# A nanobody against a VOC domain-containing protein

The target is a VOC domain-containing protein. Its site spans several strands and neighbouring loops, mixing exposed hydrophobic side chains with charged groups and accessible backbone.

Target: MNPVIHFEMPYEDRERMAAFYRSAFGWQTQMLGPEMGNYVLATTTETETGDRGPTQPGAINGGFYGKHPDWPAQHPSVVIGVDDIRAAMEKVSASGGQVLGEPMEIPGVGHYVSFMDPEGNRVSMLQPLPRG

Starting nanobody: QVQLQESGGGLVQAGGSLRLSCAASGSKYVPYYSGWYRQAPGKQRELLASINVLDKTKYADSVKDRFTISRDNAKNTVYLQINSLKPEDTAVYYCNSIYDPSTFFSEEYWGQGTQVTVSS

In silico complex, binder last:
Amino acid sequence: MNPVIHFEMPYEDRERMAAFYRSAFGWQTQMLGPEMGNYVLATTTETETGDRGPTQPGAINGGFYGKHPDWPAQHPSVVIGVDDIRAAMEKVSASGGQVLGEPMEIPGVGHYVSFMDPEGNRVSMLQPLPRG
Amino acid sequence: QVQLQESGGGLVQAGGSLRLSCAASGSKYVPYYSGWYRQAPGKQRELLASINVLDKTKYADSVKDRFTISRDNAKNTVYLQINSLKPEDTAVYYCNSIYDPSTFFSEEYWGQGTQVTVSS
Repeated sequence: MNPVIHFEMPYEDRERMAAFYRSAFGWQTQMLGPEMGNYVLATTTETETGDRGPTQPGAINGGFYGKHPDWPAQHPSVVIGVDDIRAAMEKVSASGGQVLGEPMEIPGVGHYVSFMDPEGNRVSMLQPLPRG
Repeated sequence: QVQLQESGGGLVQAGGSLRLSCAASGSKYVPYYSGWYRQAPGKQRELLASINVLDKTKYADSVKDRFTISRDNAKNTVYLQINSLKPEDTAVYYCNSIYDPSTFFSEEYWGQGTQVTVSS
């Protein structure tokens, strides 16, 4: 069973988005630079040091990515944690999904790839870095 | 690494047709977005047509009734059928593909281009 470990949402104006979630829900944000696609990390709950995850059962942290006017399926989505991203890509394809390219290494985080599910949703998978 | 190669260009008489191909190598997976562009000397590159992973297409107004984009995932190839060609269509035609418009940055690739020359 592979859990949801992260969420993602599109933004048009990342300062406006960050201000909204801070004001309405107390989220913290960290703005990344162009080398990380201007991604915004969203902290919605505290995590324990190391790989122990969020301190509240069922809570997840997330991020926001820049919306592109010509790209499909830019809605709130989830990131599924996987143990072996290559094996997961094969299972996605065999199950009627369409994997979107090759896995990307995210420094300090792990291997990431998106796919289209059979309903046309864009969903992502992450193989976290091994625990040291 | 993904590499894109255009083909199918050449010299054609006005009113004629060509089918351009954009073949991808280096990945067995589908692109999230593919587009065809053209650039005439001294002009900006313009988007002509696009197709996304859900098979939705878009066309520039200047070409929408003459050009058709399609793809064949088994051949990892995106096509542009260009009909009723005019001398104004003379340009280098480029394809691009975006594989994962990931939350961090997109994996965007461009081909080297194929020349289309339309004579009267």

All structures and outcomes here come from computed interfaces, with no experiment behind them. Numbering is sequential along each chain, not by an antibody scheme.

Initially, the binder's CDR1 lays Y29 against target M89, V99, G101 and E102, while CDR2 meets target P72, M116 and G120. CDR3 runs from target W71 and R122 across to M36 and Y39.

## CDR3 and the flanking loops

Design 1 changes Y to N at position 99 and D to E at position 100. The modelled interface is essentially unchanged, so the start remains the best design so far. Glutamate keeps the hydrogen bonds to target S114 but loses the salt bridge to R122, perhaps offset by a new hydrogen bond from binder Y29 to target E102. Either residue at position 99 only grazes the target.

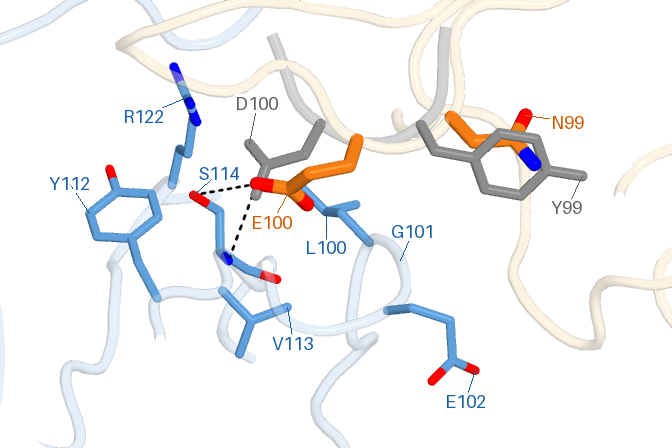
Mutations Y99N and D100E, with old side chains gray, new ones orange, and target residues including L100, S114 and R122 blue. Only one of the repeated predictions is pictured each time, with dashes for its possible hydrogen bonds; only those that persist from model to model count as bonds in the text.

Design 2, Y to Q at position 29 and L to N at position 54, gives a predicted loss. It cannot be placed reliably, so its contacts are unknown. Removing the aromatic ring, or the leucine against target M116, may cost packing.

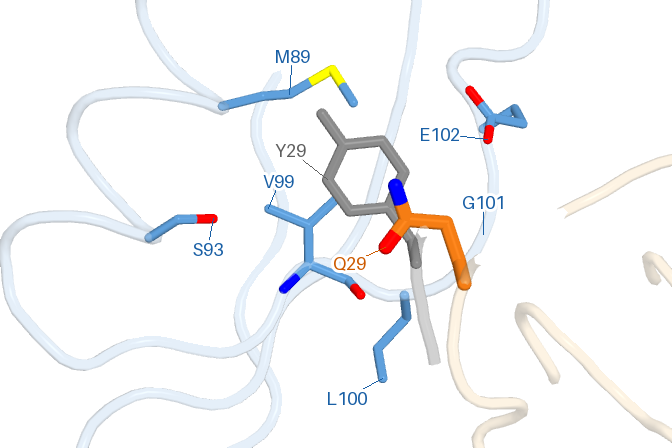
Mutation Y29Q beside target M89, V99 and E102.

With Y to M at position 29 and V to M at position 30, the modelled interface of design 3 deteriorates. Its pose is uncertain, but binder V30 made little contact, so the missing tyrosine is the likelier cause.

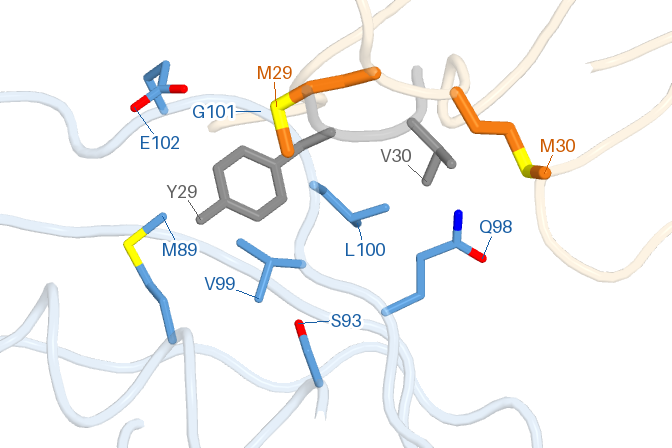
Mutations Y29M and V30M near target M89, V99 and L100.

Design 4 combines D to W at position 100 with S to V at position 102, for a predicted loss. No dependable pose emerges. Tryptophan cannot reproduce aspartate's salt bridge with target R122, and its bulk may crowd that polar spot.

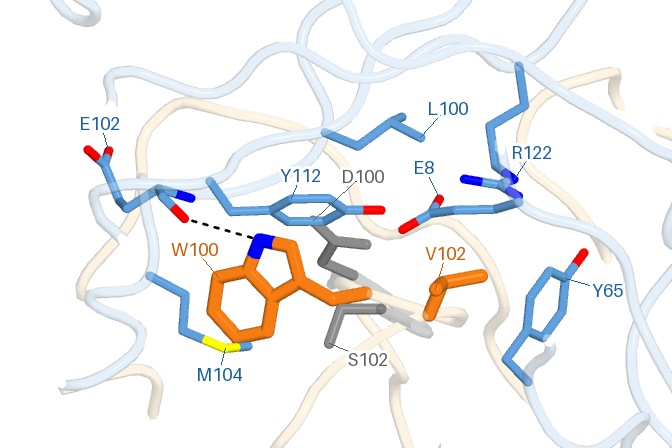
Mutations D100W and S102V near target M104, Y112 and R122.

In design 5, I to M at position 98 and P to Q at position 101 bring a predicted loss. Both original residues rested on target W71, but without a settled pose the contacts do not explain the result.

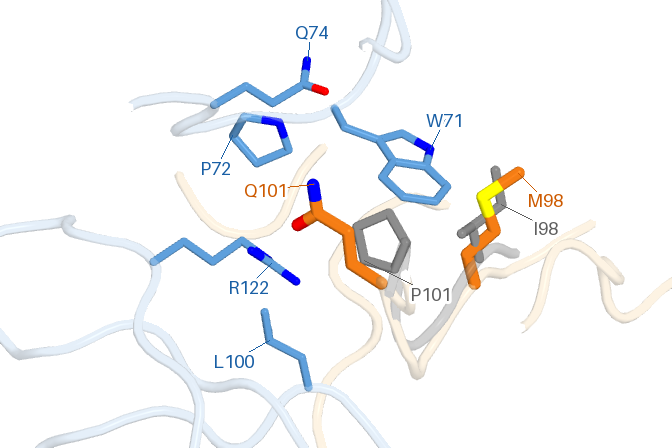
Mutations I98M and P101Q beside target W71 and R122.

Design 6 changes V to I at position 30 and Y to M at position 99, and the modelled interface deteriorates. Placement becomes unreliable, which the original residues' faint contacts around target L100 do not account for.

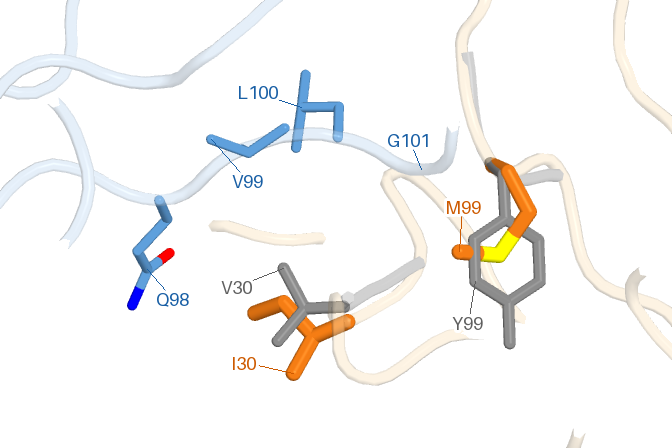
Mutations V30I and Y99M near target V99, L100 and G101.

Design 7 carries L to N at position 54, D to S at position 100 and T to G at position 103. The result is a predicted loss, with no clear pose. Binder T103 hydrogen-bonded to target E8 among Y39, Y65 and Y112. Glycine would leave that niche empty, though its effect is not isolated.

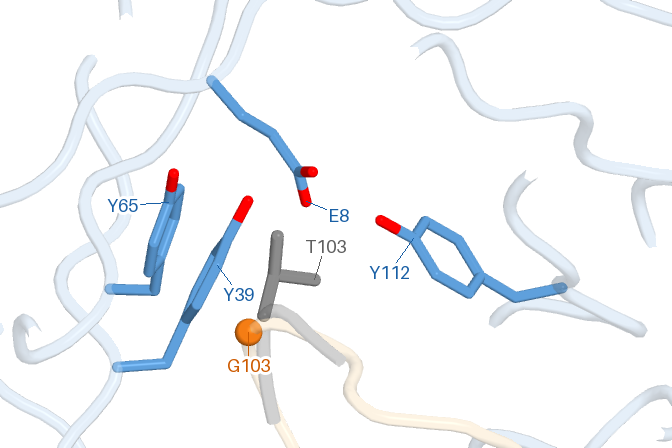
Mutation T103G among target E8, Y39, Y65 and Y112.

Design 8 changes P to M at position 101 and F to Y at position 105. The modelled interface improves, and both mutations are carried forward. Methionine gives up proline's contacts with target W71 and R122 and only brushes E102, while tyrosine stays against target M104.

The benefit may be indirect: target E102 gains a salt bridge from binder K28 and a hydrogen bond from binder Y29. Meanwhile, binder Y33 leaves target W71, and binder F104 loses its backbone bond to target G37.

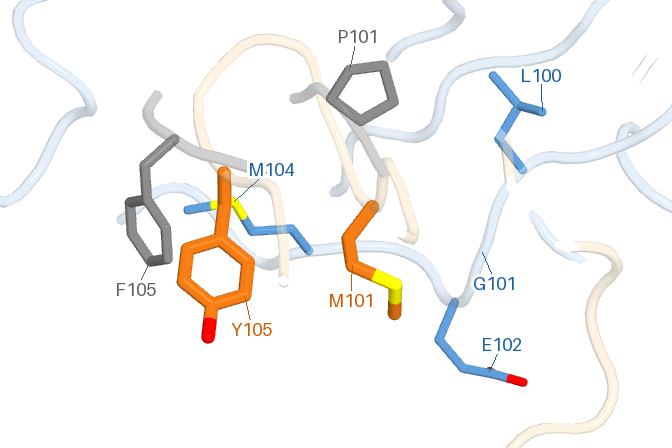
Mutations P101M and F105Y near target E102 and M104, with the old binder superposed on the new pose.

## Around the target's W71, P72 and E102

Design 9 adds Y to L at position 32 and V to F at position 53, producing a large predicted loss and an uncertain pose. Leucine cannot make tyrosine's side-chain hydrogen bonds, and phenylalanine may be too large for valine's place against target L100 and M116.

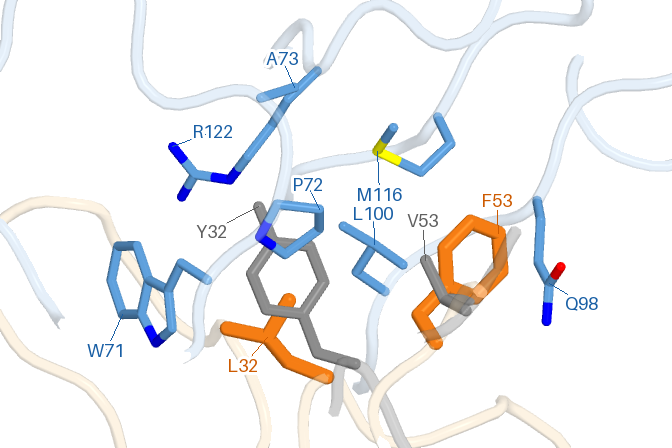
Mutations Y32L and V53F near target P72, L100 and M116.

With Y to R at position 29 and N to T at position 52, design 10 sees its modelled interface deteriorate sharply. The new contacts cannot be trusted. Arginine may be a poor substitute for the ring lying along target L100 to E102, although binder N52's contact with target P72 could also matter.

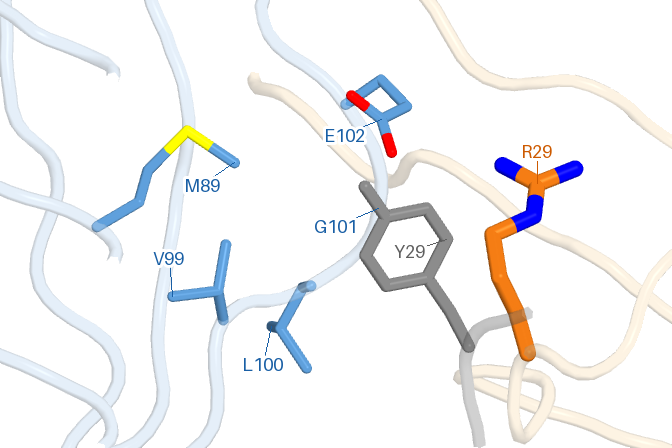
Mutation Y29R beside target L100, G101 and E102.

Design 11, Y to V at position 32 and D to S at position 100, gives a predicted gain and becomes the best design so far. Valine still touches target W71 and P72, so tyrosine's hydrogen bond to the P72 backbone appears dispensable. Serine replaces the salt bridge to target R122 with side-chain and backbone hydrogen bonds, and pairs its backbone with that of target L100. Binder V30 likewise pairs with target V99, although the salt bridge and hydrogen bond to target E102 go. Together, the smaller side chains may let the backbones approach.

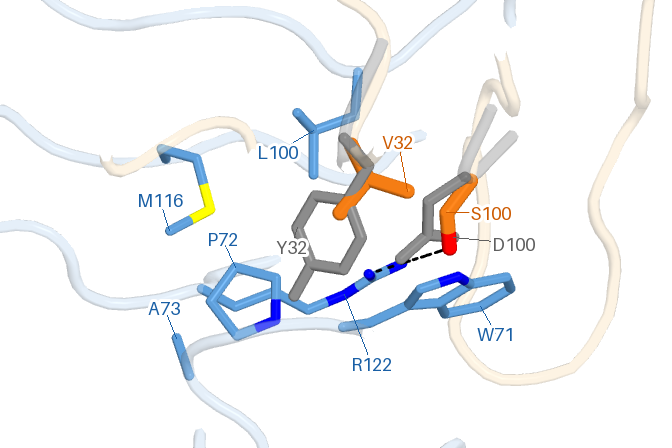
Mutations Y32V and D100S near target W71, P72 and R122.

## The CDR3 tip

Design 12 makes Y to V at position 29 and S to W at position 102, for a large predicted loss. The binder has no reliable placement. Serine sat against target Y112, where tryptophan may not fit, and valine offers much less surface than binder Y29.

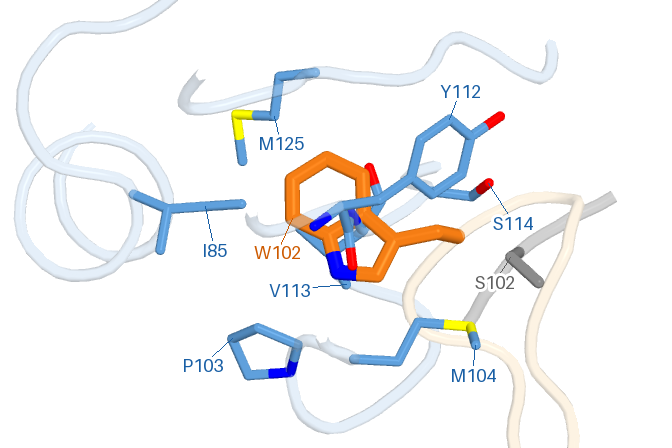
Mutation S102W near target M104, Y112 and S114, superposed on the earlier design's pose.

Design 13 changes I to L at position 98, F to L at position 104 and Y to N at position 105. The modelled interface deteriorates badly, leaving the pose unresolved. Binder F104 covered target M36, Y39, M104 and I106, and binder Y105 also met M104, so losing both rings plausibly uncovers this hydrophobic patch.

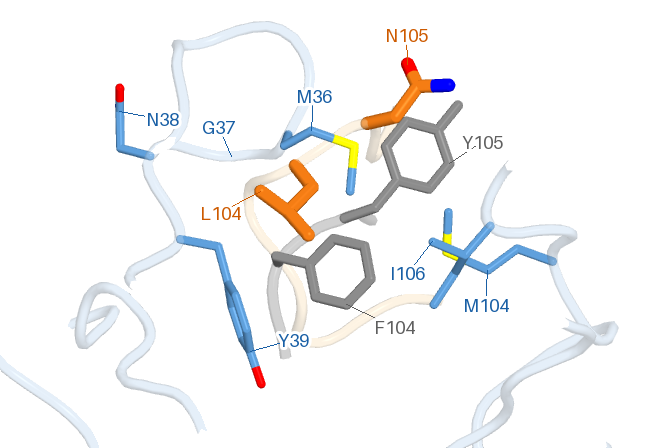
Mutations F104L and Y105N near target M36, Y39 and M104, superposed on the earlier design's pose.

## Along the target's L100, S114 and R122

Design 14 combines S to Q at position 100, M to P at position 101 and S to A at position 106, giving a predicted loss. Glutamine keeps the hydrogen bonds to target R122, proline those to target S114, and alanine the contact with target W71. Position 100 loses its backbone pairing with target L100 and binder V30 leaves target Q98, small differences that offer no firm explanation.

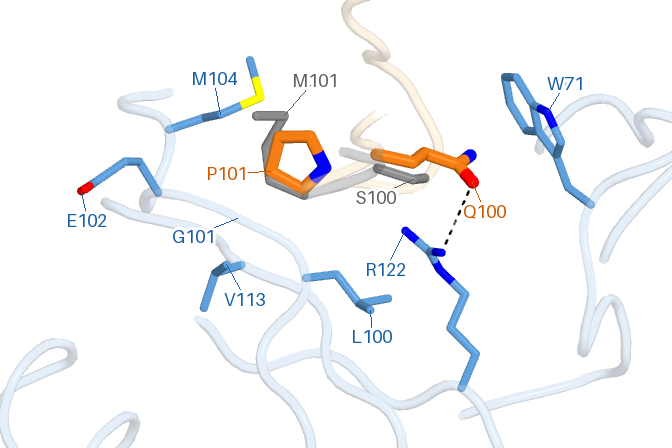
Mutations S100Q and M101P near target W71, L100 and R122.

In design 15, S to D at position 27 and Y to F at position 99 cause a large predicted loss, with no trustworthy pose. Aspartate might repel nearby target E102. The tyrosine's packing against target G101 suggests no clear role for its hydroxyl.

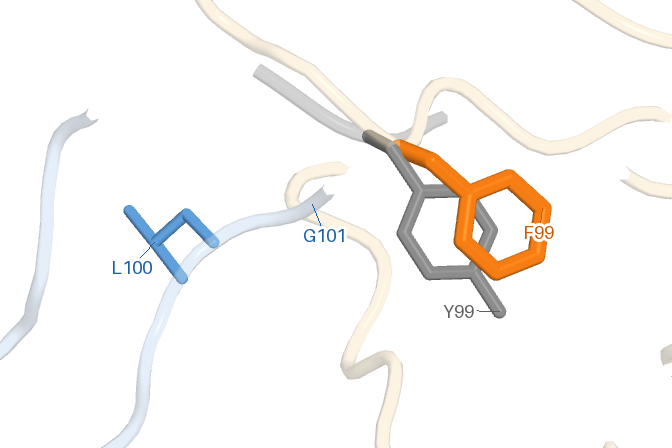
Mutation Y99F beside target L100 and G101.

Design 16 has S to M at position 100, M to T at position 101 and S to Y at position 106. Its modelled interface deteriorates steeply and its placement is doubtful. Methionine lacks the hydroxyl that bonded to target R122, and tyrosine may crowd target W71.

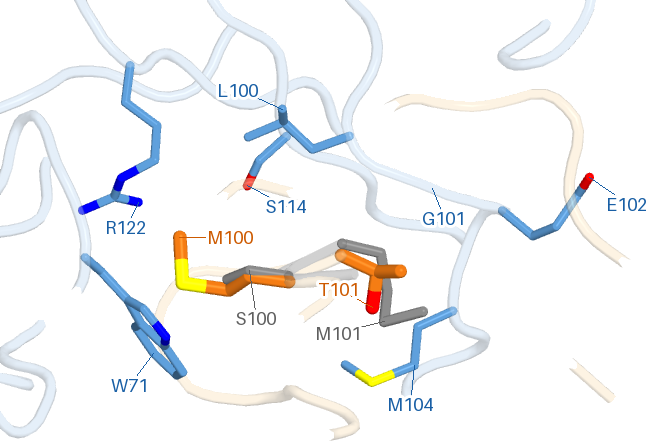
Mutations S100M and M101T near target W71, S114 and R122.

Design 17 changes L to N at position 54, I to E at position 98 and M to P at position 101. This is a predicted gain, and all are kept. Asparagine trades packing on target M116 for a hydrogen bond to the G120 backbone. Glutamate stays against target W71 and adds a hydrogen bond, presumably to the indole NH. Proline retains backbone pairing with target S114 and reaches M104. Binder Y29 regains its bond to target E102, while binder V30 loses its pairing with target V99. The new polar bonds may help, but no mutation can be credited alone.

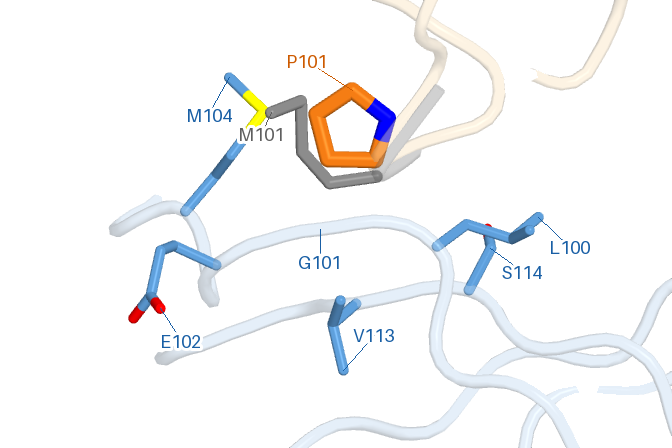
Mutation M101P near target G101, M104 and S114.

Design 18, N to D at position 54 and S to I at position 100, brings a large predicted loss and an undetermined pose. Aspartate's side chain cannot donate a hydrogen bond as asparagine may to target G120, and isoleucine's offers target R122 no polar partner.

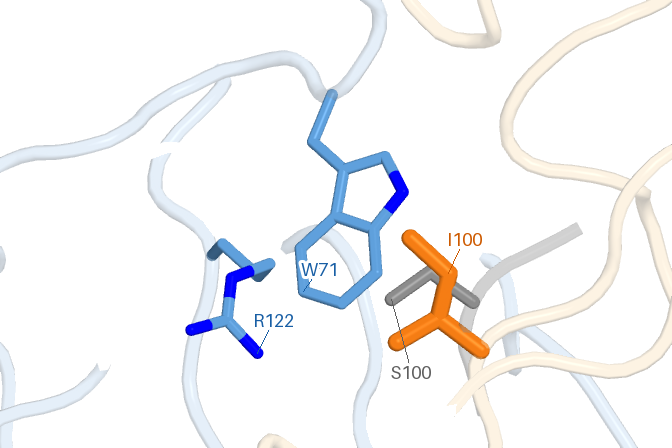
Mutation S100I beside target W71 and R122.

## The whole interface

The best overall is design 17, a large predicted gain over the start, although confidence in its interface is only moderate.

Final nanobody: QVQLQESGGGLVQAGGSLRLSCAASGSKYVPVYSGWYRQAPGKQRELLASINVNDKTKYADSVKDRFTISRDNAKNTVYLQINSLKPEDTAVYYCNSEYSPSTFYSEEYWGQGTQVTVSS

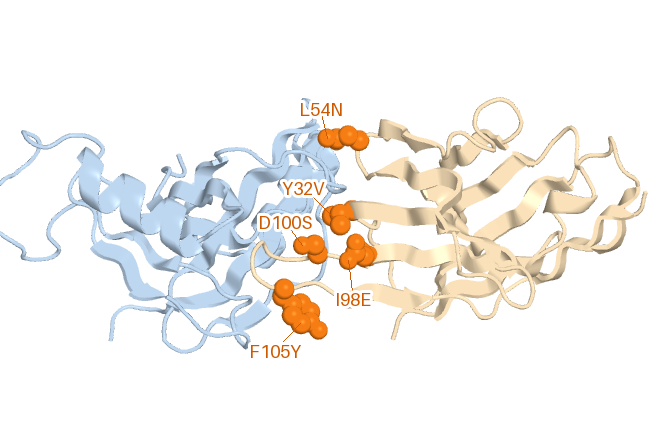
The final complex, with the target pale blue, the binder pale orange and side chains that differ from the start as orange spheres.

The predictions favor aromatic side chains at both ends of the site: binder Y29 along target V99 to E102, and binder F104 and Y105 on the hydrophobic patch around target M104. Between them, they favor small polar residues, with binder S100 bonding to target R122, S102 against target Y112 and T103 bonding to target E8. Position 101 pairs with target S114 through its backbone and accepts proline or methionine. Compact V32 and the hydrogen-bonding E98 and N54 suit the edge formed by target W71, P72 and G120.

The predictions argue against replacing binder Y29, stripping the CDR3 tip of its rings, or putting bulky hydrophobic residues at positions 100 and 102. Every design carries several mutations, so these preferences are inferred and depend on context: N54, S100 and P101 each arrive in both a predicted loss and a predicted gain.